# Shaping a nanobody against an HPt domain

How does a binder cover exposed hydrophobic side chains while accommodating the charges beside them? That is the problem posed by this largely helical site on an HPt domain-containing protein from Wenzhouxiangellaceae. All structures and binding outcomes here are computed, not measured.

Target: MTKPLLCPSQLAEIRALEKVRPGFPEQMLALFGEAARESLDGCFGAWLSEDGPQLQSFAHRLKGTAASFGALELRQKAERLEIDAGRETPIERQRLTDIEQTIEATRQAYADWLSRT

Starting nanobody: QVQLVESGGGLVQPGGSLRLSCAASGFTYDDIIMAWFRQAPGKEREGVSWLDLKTGSTTYVDSVKDRFTISRHNANNTVYLQMNMLKPEDTAIYYCAAPAVSLTPDGLDRRTYWGQGTQVTVSS

Co-folded model of the target and the binder:
Amino acid sequence: MTKPLLCPSQLAEIRALEKVRPGFPEQMLALFGEAARESLDGCFGAWLSEDGPQLQSFAHRLKGTAASFGALELRQKAERLEIDAGRETPIERQRLTDIEQTIEATRQAYADWLSRT
Amino acid sequence: QVQLVESGGGLVQPGGSLRLSCAASGFTYDDIIMAWFRQAPGKEREGVSWLDLKTGSTTYVDSVKDRFTISRHNANNTVYLQMNMLKPEDTAIYYCAAPAVSLTPDGLDRRTYWGQGTQVTVSS
Repeated sequence: MTKPLLCPSQLAEIRALEKVRPGFPEQMLALFGEAARESLDGCFGAWLSEDGPQLQSFAHRLKGTAASFGALELRQKAERLEIDAGRETPIERQRLTDIEQTIEATRQAYADWLSRT
Repeated sequence: QVQLVESGGGLVQPGGSLRLSCAASGFTYDDIIMAWFRQAPGKEREGVSWLDLKTGSTTYVDSVKDRFTISRHNANNTVYLQMNMLKPEDTAIYYCAAPAVSLTPDGLDRRTYWGQGTQVTVSS
């Protein structure tokens, strides 16, 4: 089952910002990437320290960033991580590396979409 | 928390001038566009002018070009709209707006922030 990485309606909203500032959609992609990376780094740090509450907090931040930018698959994975971090369920490193790969796929999909006219 | 507060509206005769102010606070990034929108009675809200706070670039809708000037005060985050040669057609509620990205405790938030508006009436 394949789900889109990005929400079409939120993509359209982001595109409309070009009318306000040429190049603004590209700048927002860069901000998304930086914020997602910071949250992911926090997740890795918390995971290494076995700090469940802190892992939950960073997963929550990643979920919010993903929601605000229409990153559907990333939002779902961040939400699942947030939930599991709030339980006593062990979290494998692969969960975080999978999220990292999803962030990169999301950035690429956003860039590809913006390059189309 | 982002706040936009407009002031400077009022009643003016055709051909007159007004200067609107918008005090902006609460942004966590310097990369902000400030805009003025207006809504006339019975009409949809329309964009009037935009200022890119990072580059200083300005944009105007054709109907106000050469009559309105958007600018900023370097000492604070106050944006102005100088309105000259005012016409009855310029009568509207004027809104300050900021399409912005903000860092919040819940992550990076993307939205447009709006002020409450200030009434401008141009009446003969």

Numbering runs sequentially along each chain, without an antibody scheme. Every swap is made in the binder and compared with the incumbent, the best design so far.

## Trial 1: D106G

In which direction does D106G shift affinity?

Prediction: Sharply downward. In CDR3, D106 hydrogen-bonds to target H60 and rests against it. With glycine, no reliable binding pose emerges. Losing that contact, loosening the loop, or both could be responsible.

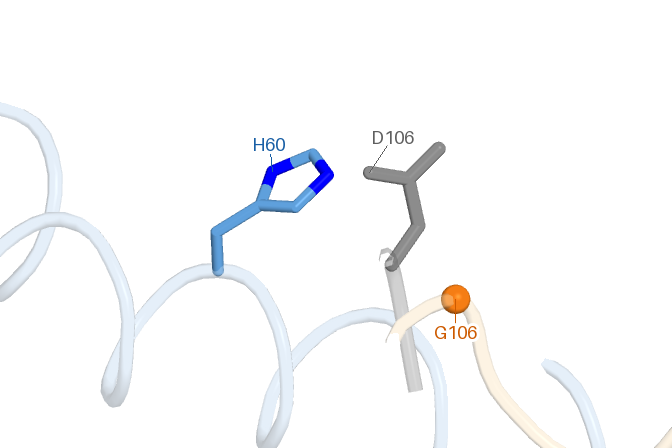
D106G beside target H60, with the old side chain gray, the new one orange and target residues blue. These views use one predicted model apiece and draw its polar contacts as dashes; the text counts only contacts that most of the models share.

## Trial 2: R110K

Is binding worse or better with R110K?

Prediction: Worse. R110, in CDR3, forms a salt bridge with target E13, lies against I14, M28 and F69, and hydrogen-bonds with S68. The lysine variant cannot be placed with confidence, suggesting that positive charge alone does not replace arginine's broad, flat tip.

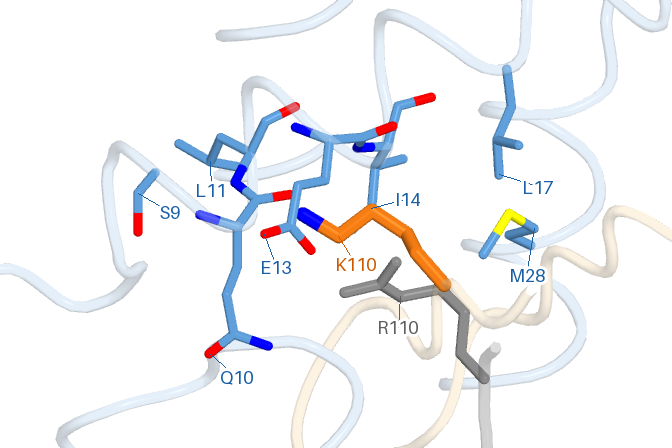
R110K laid onto the earlier pose, near target E13, I14 and M28.

## Trial 3: L108I

Is L108I likely to harm binding?

Prediction: Yes, likely harmful. L108, in CDR3, nestles among target L31, A35, T65 and F69, with a backbone hydrogen bond to T65. Isoleucine leaves the pose uncertain. It is similarly hydrophobic but branches nearer the backbone, so shape probably matters.

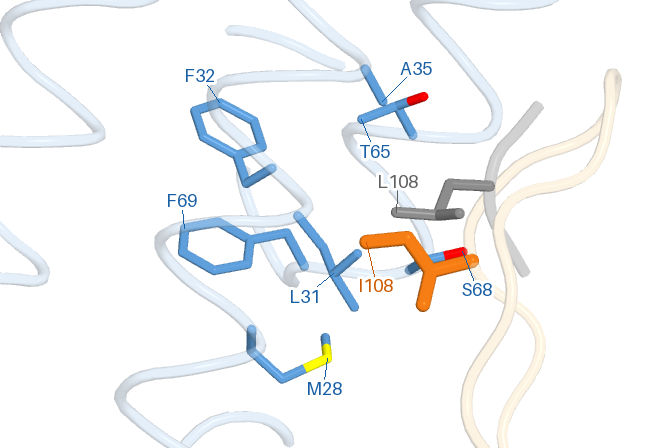
L108I among target L31, A35, T65 and F69.

## Trial 4: G107E

Would G107E hurt how the binder sticks?

Prediction: Yes, it should hurt. G107, in CDR3, only grazes target R61 and T65. Glutamate might pair with R61, but no dependable pose results. The loop may need glycine's small size or backbone freedom.

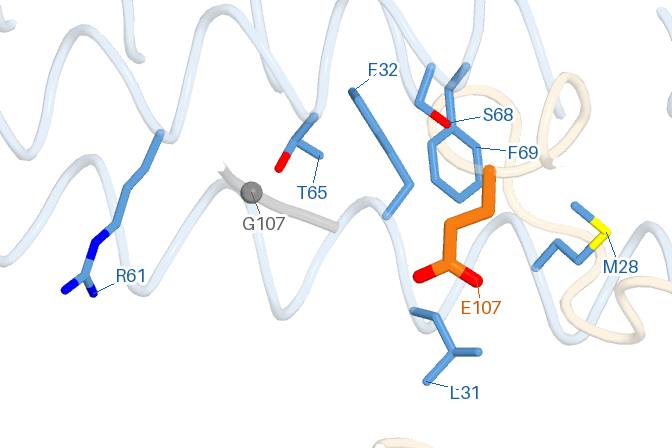
G107E laid onto the earlier pose, near target R61 and T65.

## Trial 5: P99W

Would the P99W variant bind better or worse than the incumbent?

Prediction: Better. P99, in CDR3, touches only target L17. Tryptophan spreads across E13, I14, L17, F24 and M28 and hydrogen-bonds to E13. Its large ring and polar NH seem suited to a hydrophobic patch edged by an acid.

Elsewhere, binder W50, T59 and L103 gain contacts with target K19, V20 and E34, respectively, while D106 loses its H60 hydrogen bond and L108 leaves A35. W99 is carried forward.

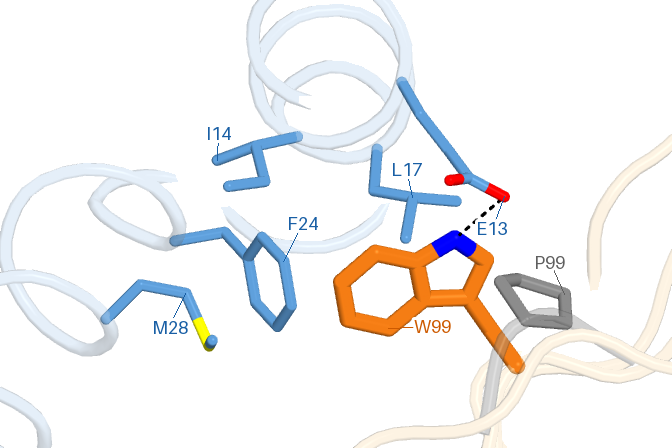
P99W near target E13, I14, L17, F24 and M28, with the old binder laid onto the new pose.

## Trial 6: R110H

Which way does R110H move affinity?

Prediction: Downward. Histidine keeps arginine's contact with target M28 and its backbone bond to S68, but loses the E13 salt bridge and the other S68 contacts. Binder W99 also loses its hydrogen bond to E13. This small polar ring seems to give up the charge pairing without adding hydrophobic contact.

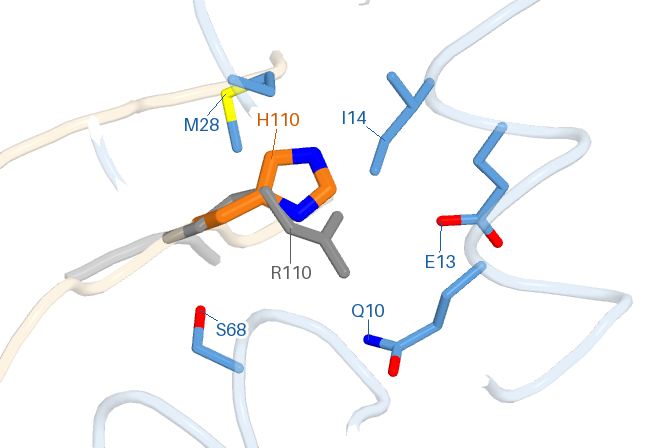
R110H near target E13, M28 and S68.

## Trial 7: I33V

Does I33V make binding worse or better?

Prediction: Much worse. I33, in CDR1, sits against target L17 and V20, whereas valine reaches only V20. Binder T59 and L103 also lose contacts, though D106 and L108 gain some. The missing carbon may help seat the binder on this hydrophobic surface.

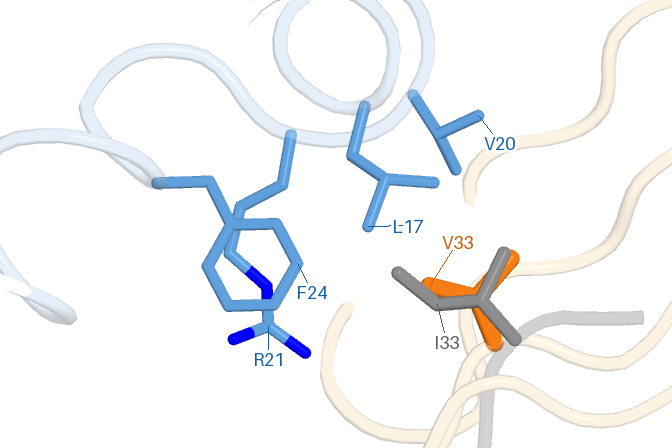
I33V beside target L17 and V20.

## Trial 8: D106R

Is D106R likely to be harmful?

Prediction: No, likely neutral. In the incumbent, D106 forms a salt bridge with target R61, which arginine merely brushes. Tolerating a charge reversal suggests that this bridge contributes little. The incumbent keeps D106.

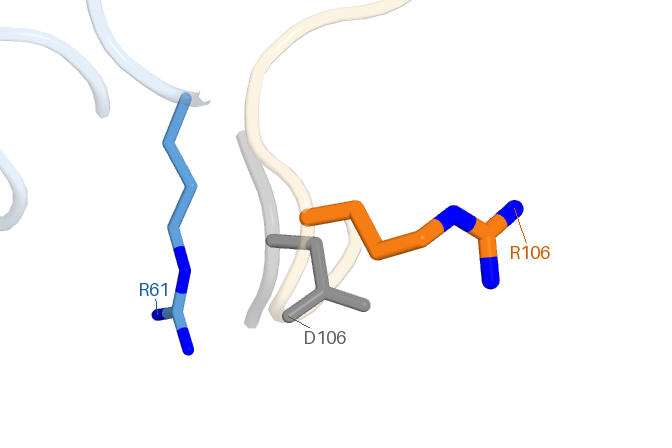
D106R beside target R61.

## Trial 9: S57T

Would S57T weaken the binder's hold?

Prediction: No, likely no real effect. S57, in CDR2, hardly reaches target V20. Threonine, with its extra methyl group, settles against it, but the gain appears too small to matter. S57 stays.

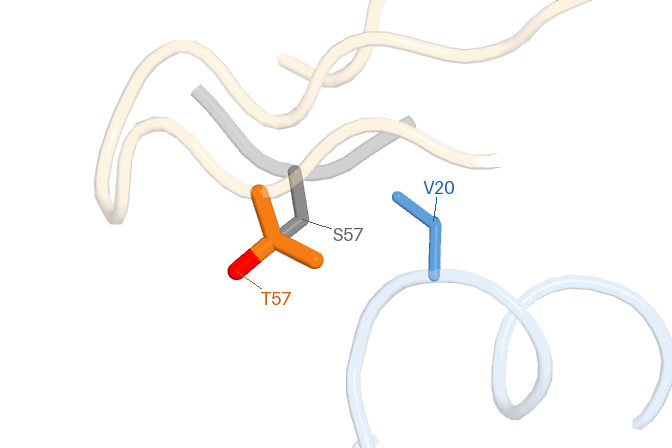
S57T beside target V20.

## Trial 10: L108Y

Would the L108Y variant bind better or worse than the incumbent?

Prediction: Far worse. Leucine contacts target L31, T65 and S68, with backbone bonds to the latter two. Tyrosine keeps L31 and reaches F69, but loses T65 and retains only the backbone bond to S68. Binder R110 loses its own backbone bond to S68, and T59 leaves K19 and V20. As with isoleucine, a shape mismatch is plausible.

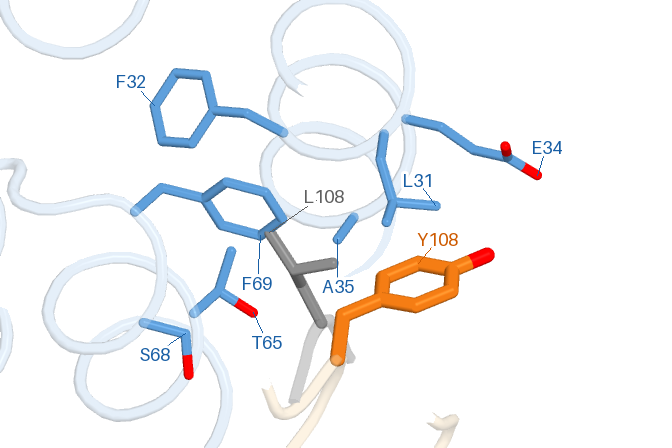
L108Y among target L31, T65, S68 and F69.

## Trial 11: D106W

In which direction does D106W shift affinity?

Prediction: Neither; it is likely unchanged. Tryptophan lies against target R61 in place of the salt bridge, and binder K54 gains contact with R21. D106 stays. Since very different side chains are tolerated, glycine's earlier penalty may reflect loop flexibility, although that swap preceded W99.

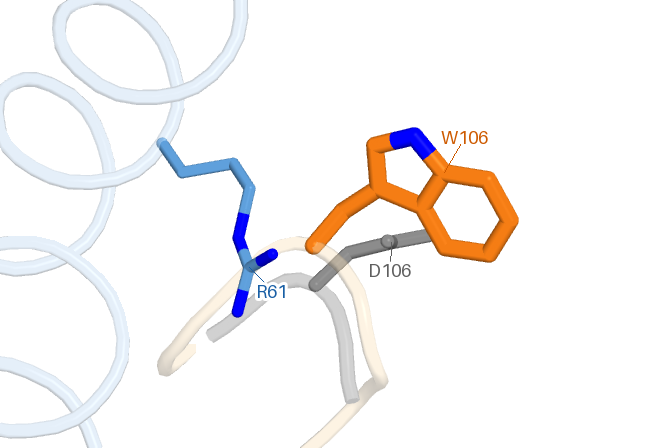
D106W beside target R61.

## Trial 12: D31N

Is binding worse or better with D31N?

Prediction: Much worse. D31, in CDR1, forms a salt bridge with target R21. Asparagine is similar in size but uncharged, and yields no trustworthy pose. The negative charge therefore seems important here.

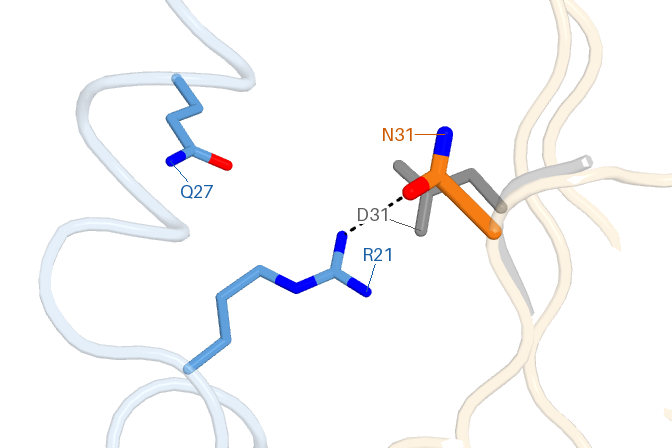
D31N near target R21 and Q27.

## Trial 13: V101I

Is V101I likely to harm binding?

Prediction: No, likely beneficial. In CDR3, V101 touches target M28, whereas isoleucine meets F24. The slightly longer hydrophobic side chain may fit more snugly, though this exchange of contacts does not itself explain the gain. I101 joins W99 in the incumbent.

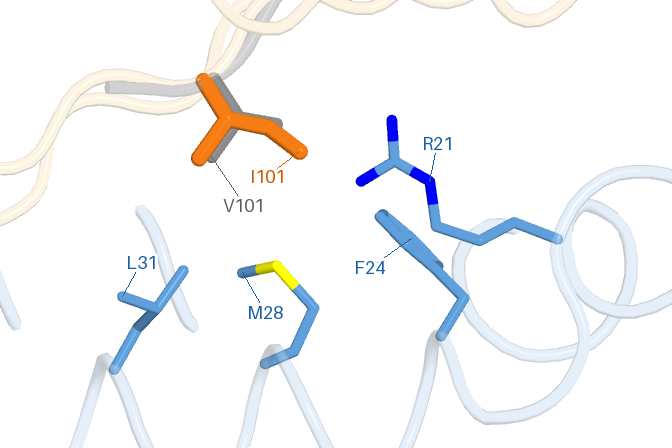
V101I near target F24 and M28.

## Trial 14: P105R

Would P105R hurt how the binder sticks?

Prediction: No, it should make little difference. Both proline and arginine at this CDR3 position hydrogen-bond to target R61 through the backbone, which probably explains why the side chain matters little. P105 stays.

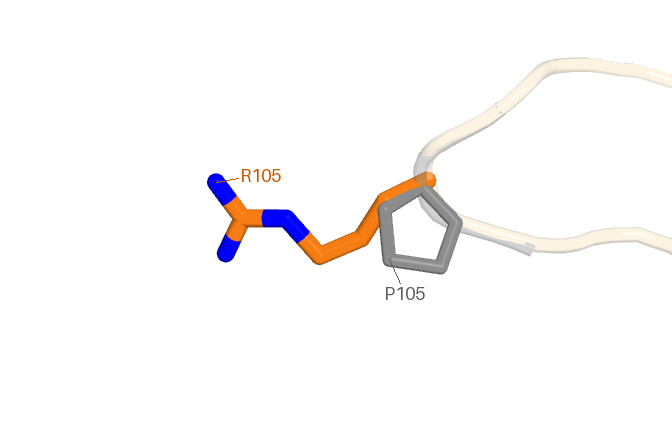
P105R, with no target residue close enough to be drawn.

## Trial 15: I101Y

Would the I101Y variant bind better or worse than the incumbent?

Prediction: Worse. Tyrosine keeps isoleucine's contact with target F24, adds M28 and L31, and hydrogen-bonds to R21 and Q27. However, binder D31 loses a hydrogen bond to Q27, I33 leaves R21, and R110 leaves M28. The bulky ring may win its contacts at its neighbours' expense.

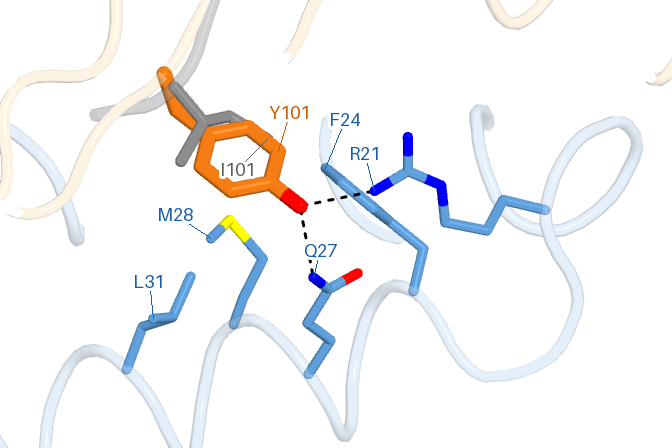
I101Y among target R21, F24, Q27, M28 and L31.

## Trial 16: R110F

Which way does R110F move affinity?

Prediction: Upward. Phenylalanine gives up the salt bridge with target E13 and the side-chain bond to S68, but keeps the backbone bond to S68 and the contacts with I14 and M28. It also reaches Q10, L17 and F24, while binder L108 loses some contact with S68. Broad hydrophobic coverage apparently repays the lost charge, which the more polar lysine and histidine seem unable to offer. F110 is kept.

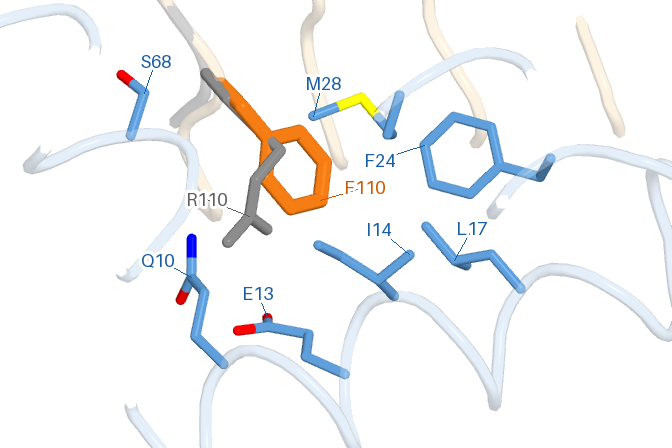
R110F among target Q10, E13, I14, L17, F24, M28 and S68.

## What this target wants

The best design carries P99W/V101I/R110F. It has a confidently modelled interface and is predicted to bind far better than the starting nanobody.

Final nanobody: QVQLVESGGGLVQPGGSLRLSCAASGFTYDDIIMAWFRQAPGKEREGVSWLDLKTGSTTYVDSVKDRFTISRHNANNTVYLQMNMLKPEDTAIYYCAAWAISLTPDGLDFRTYWGQGTQVTVSS

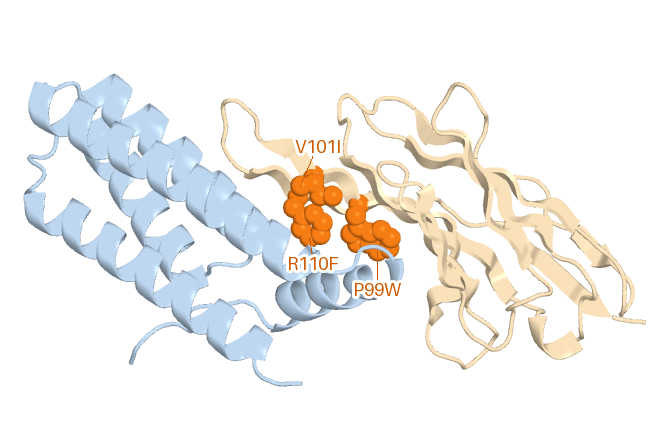
The final complex, with the target pale blue, the binder pale orange and the changed side chains as orange spheres.

The predictions favor covering the target's hydrophobic patch around I14, L17, F24 and M28 with aromatic rings at binder positions 99 and 110, and a medium aliphatic side chain, isoleucine, at 101. Target E13 still finds hydrogen-bond partners in binder W99 and T112.

They also favor close fits on either side: binder I33 against target L17 and V20, and binder L108 against L31, F32 and T65, its backbone bonded to T65 and S68. Target R21 pairs with binder D31 and D52, and the trials support keeping the negative charge at 31.

Binder positions 57, 105 and 106 look more tolerant, apart from glycine at 106. The predictions argue against shortening I33, reshaping L108, replacing G107 with glutamate, placing tyrosine at 101, or using lysine or histidine at 110. Extra contacts seem to help most when they leave the rest of the interface well seated.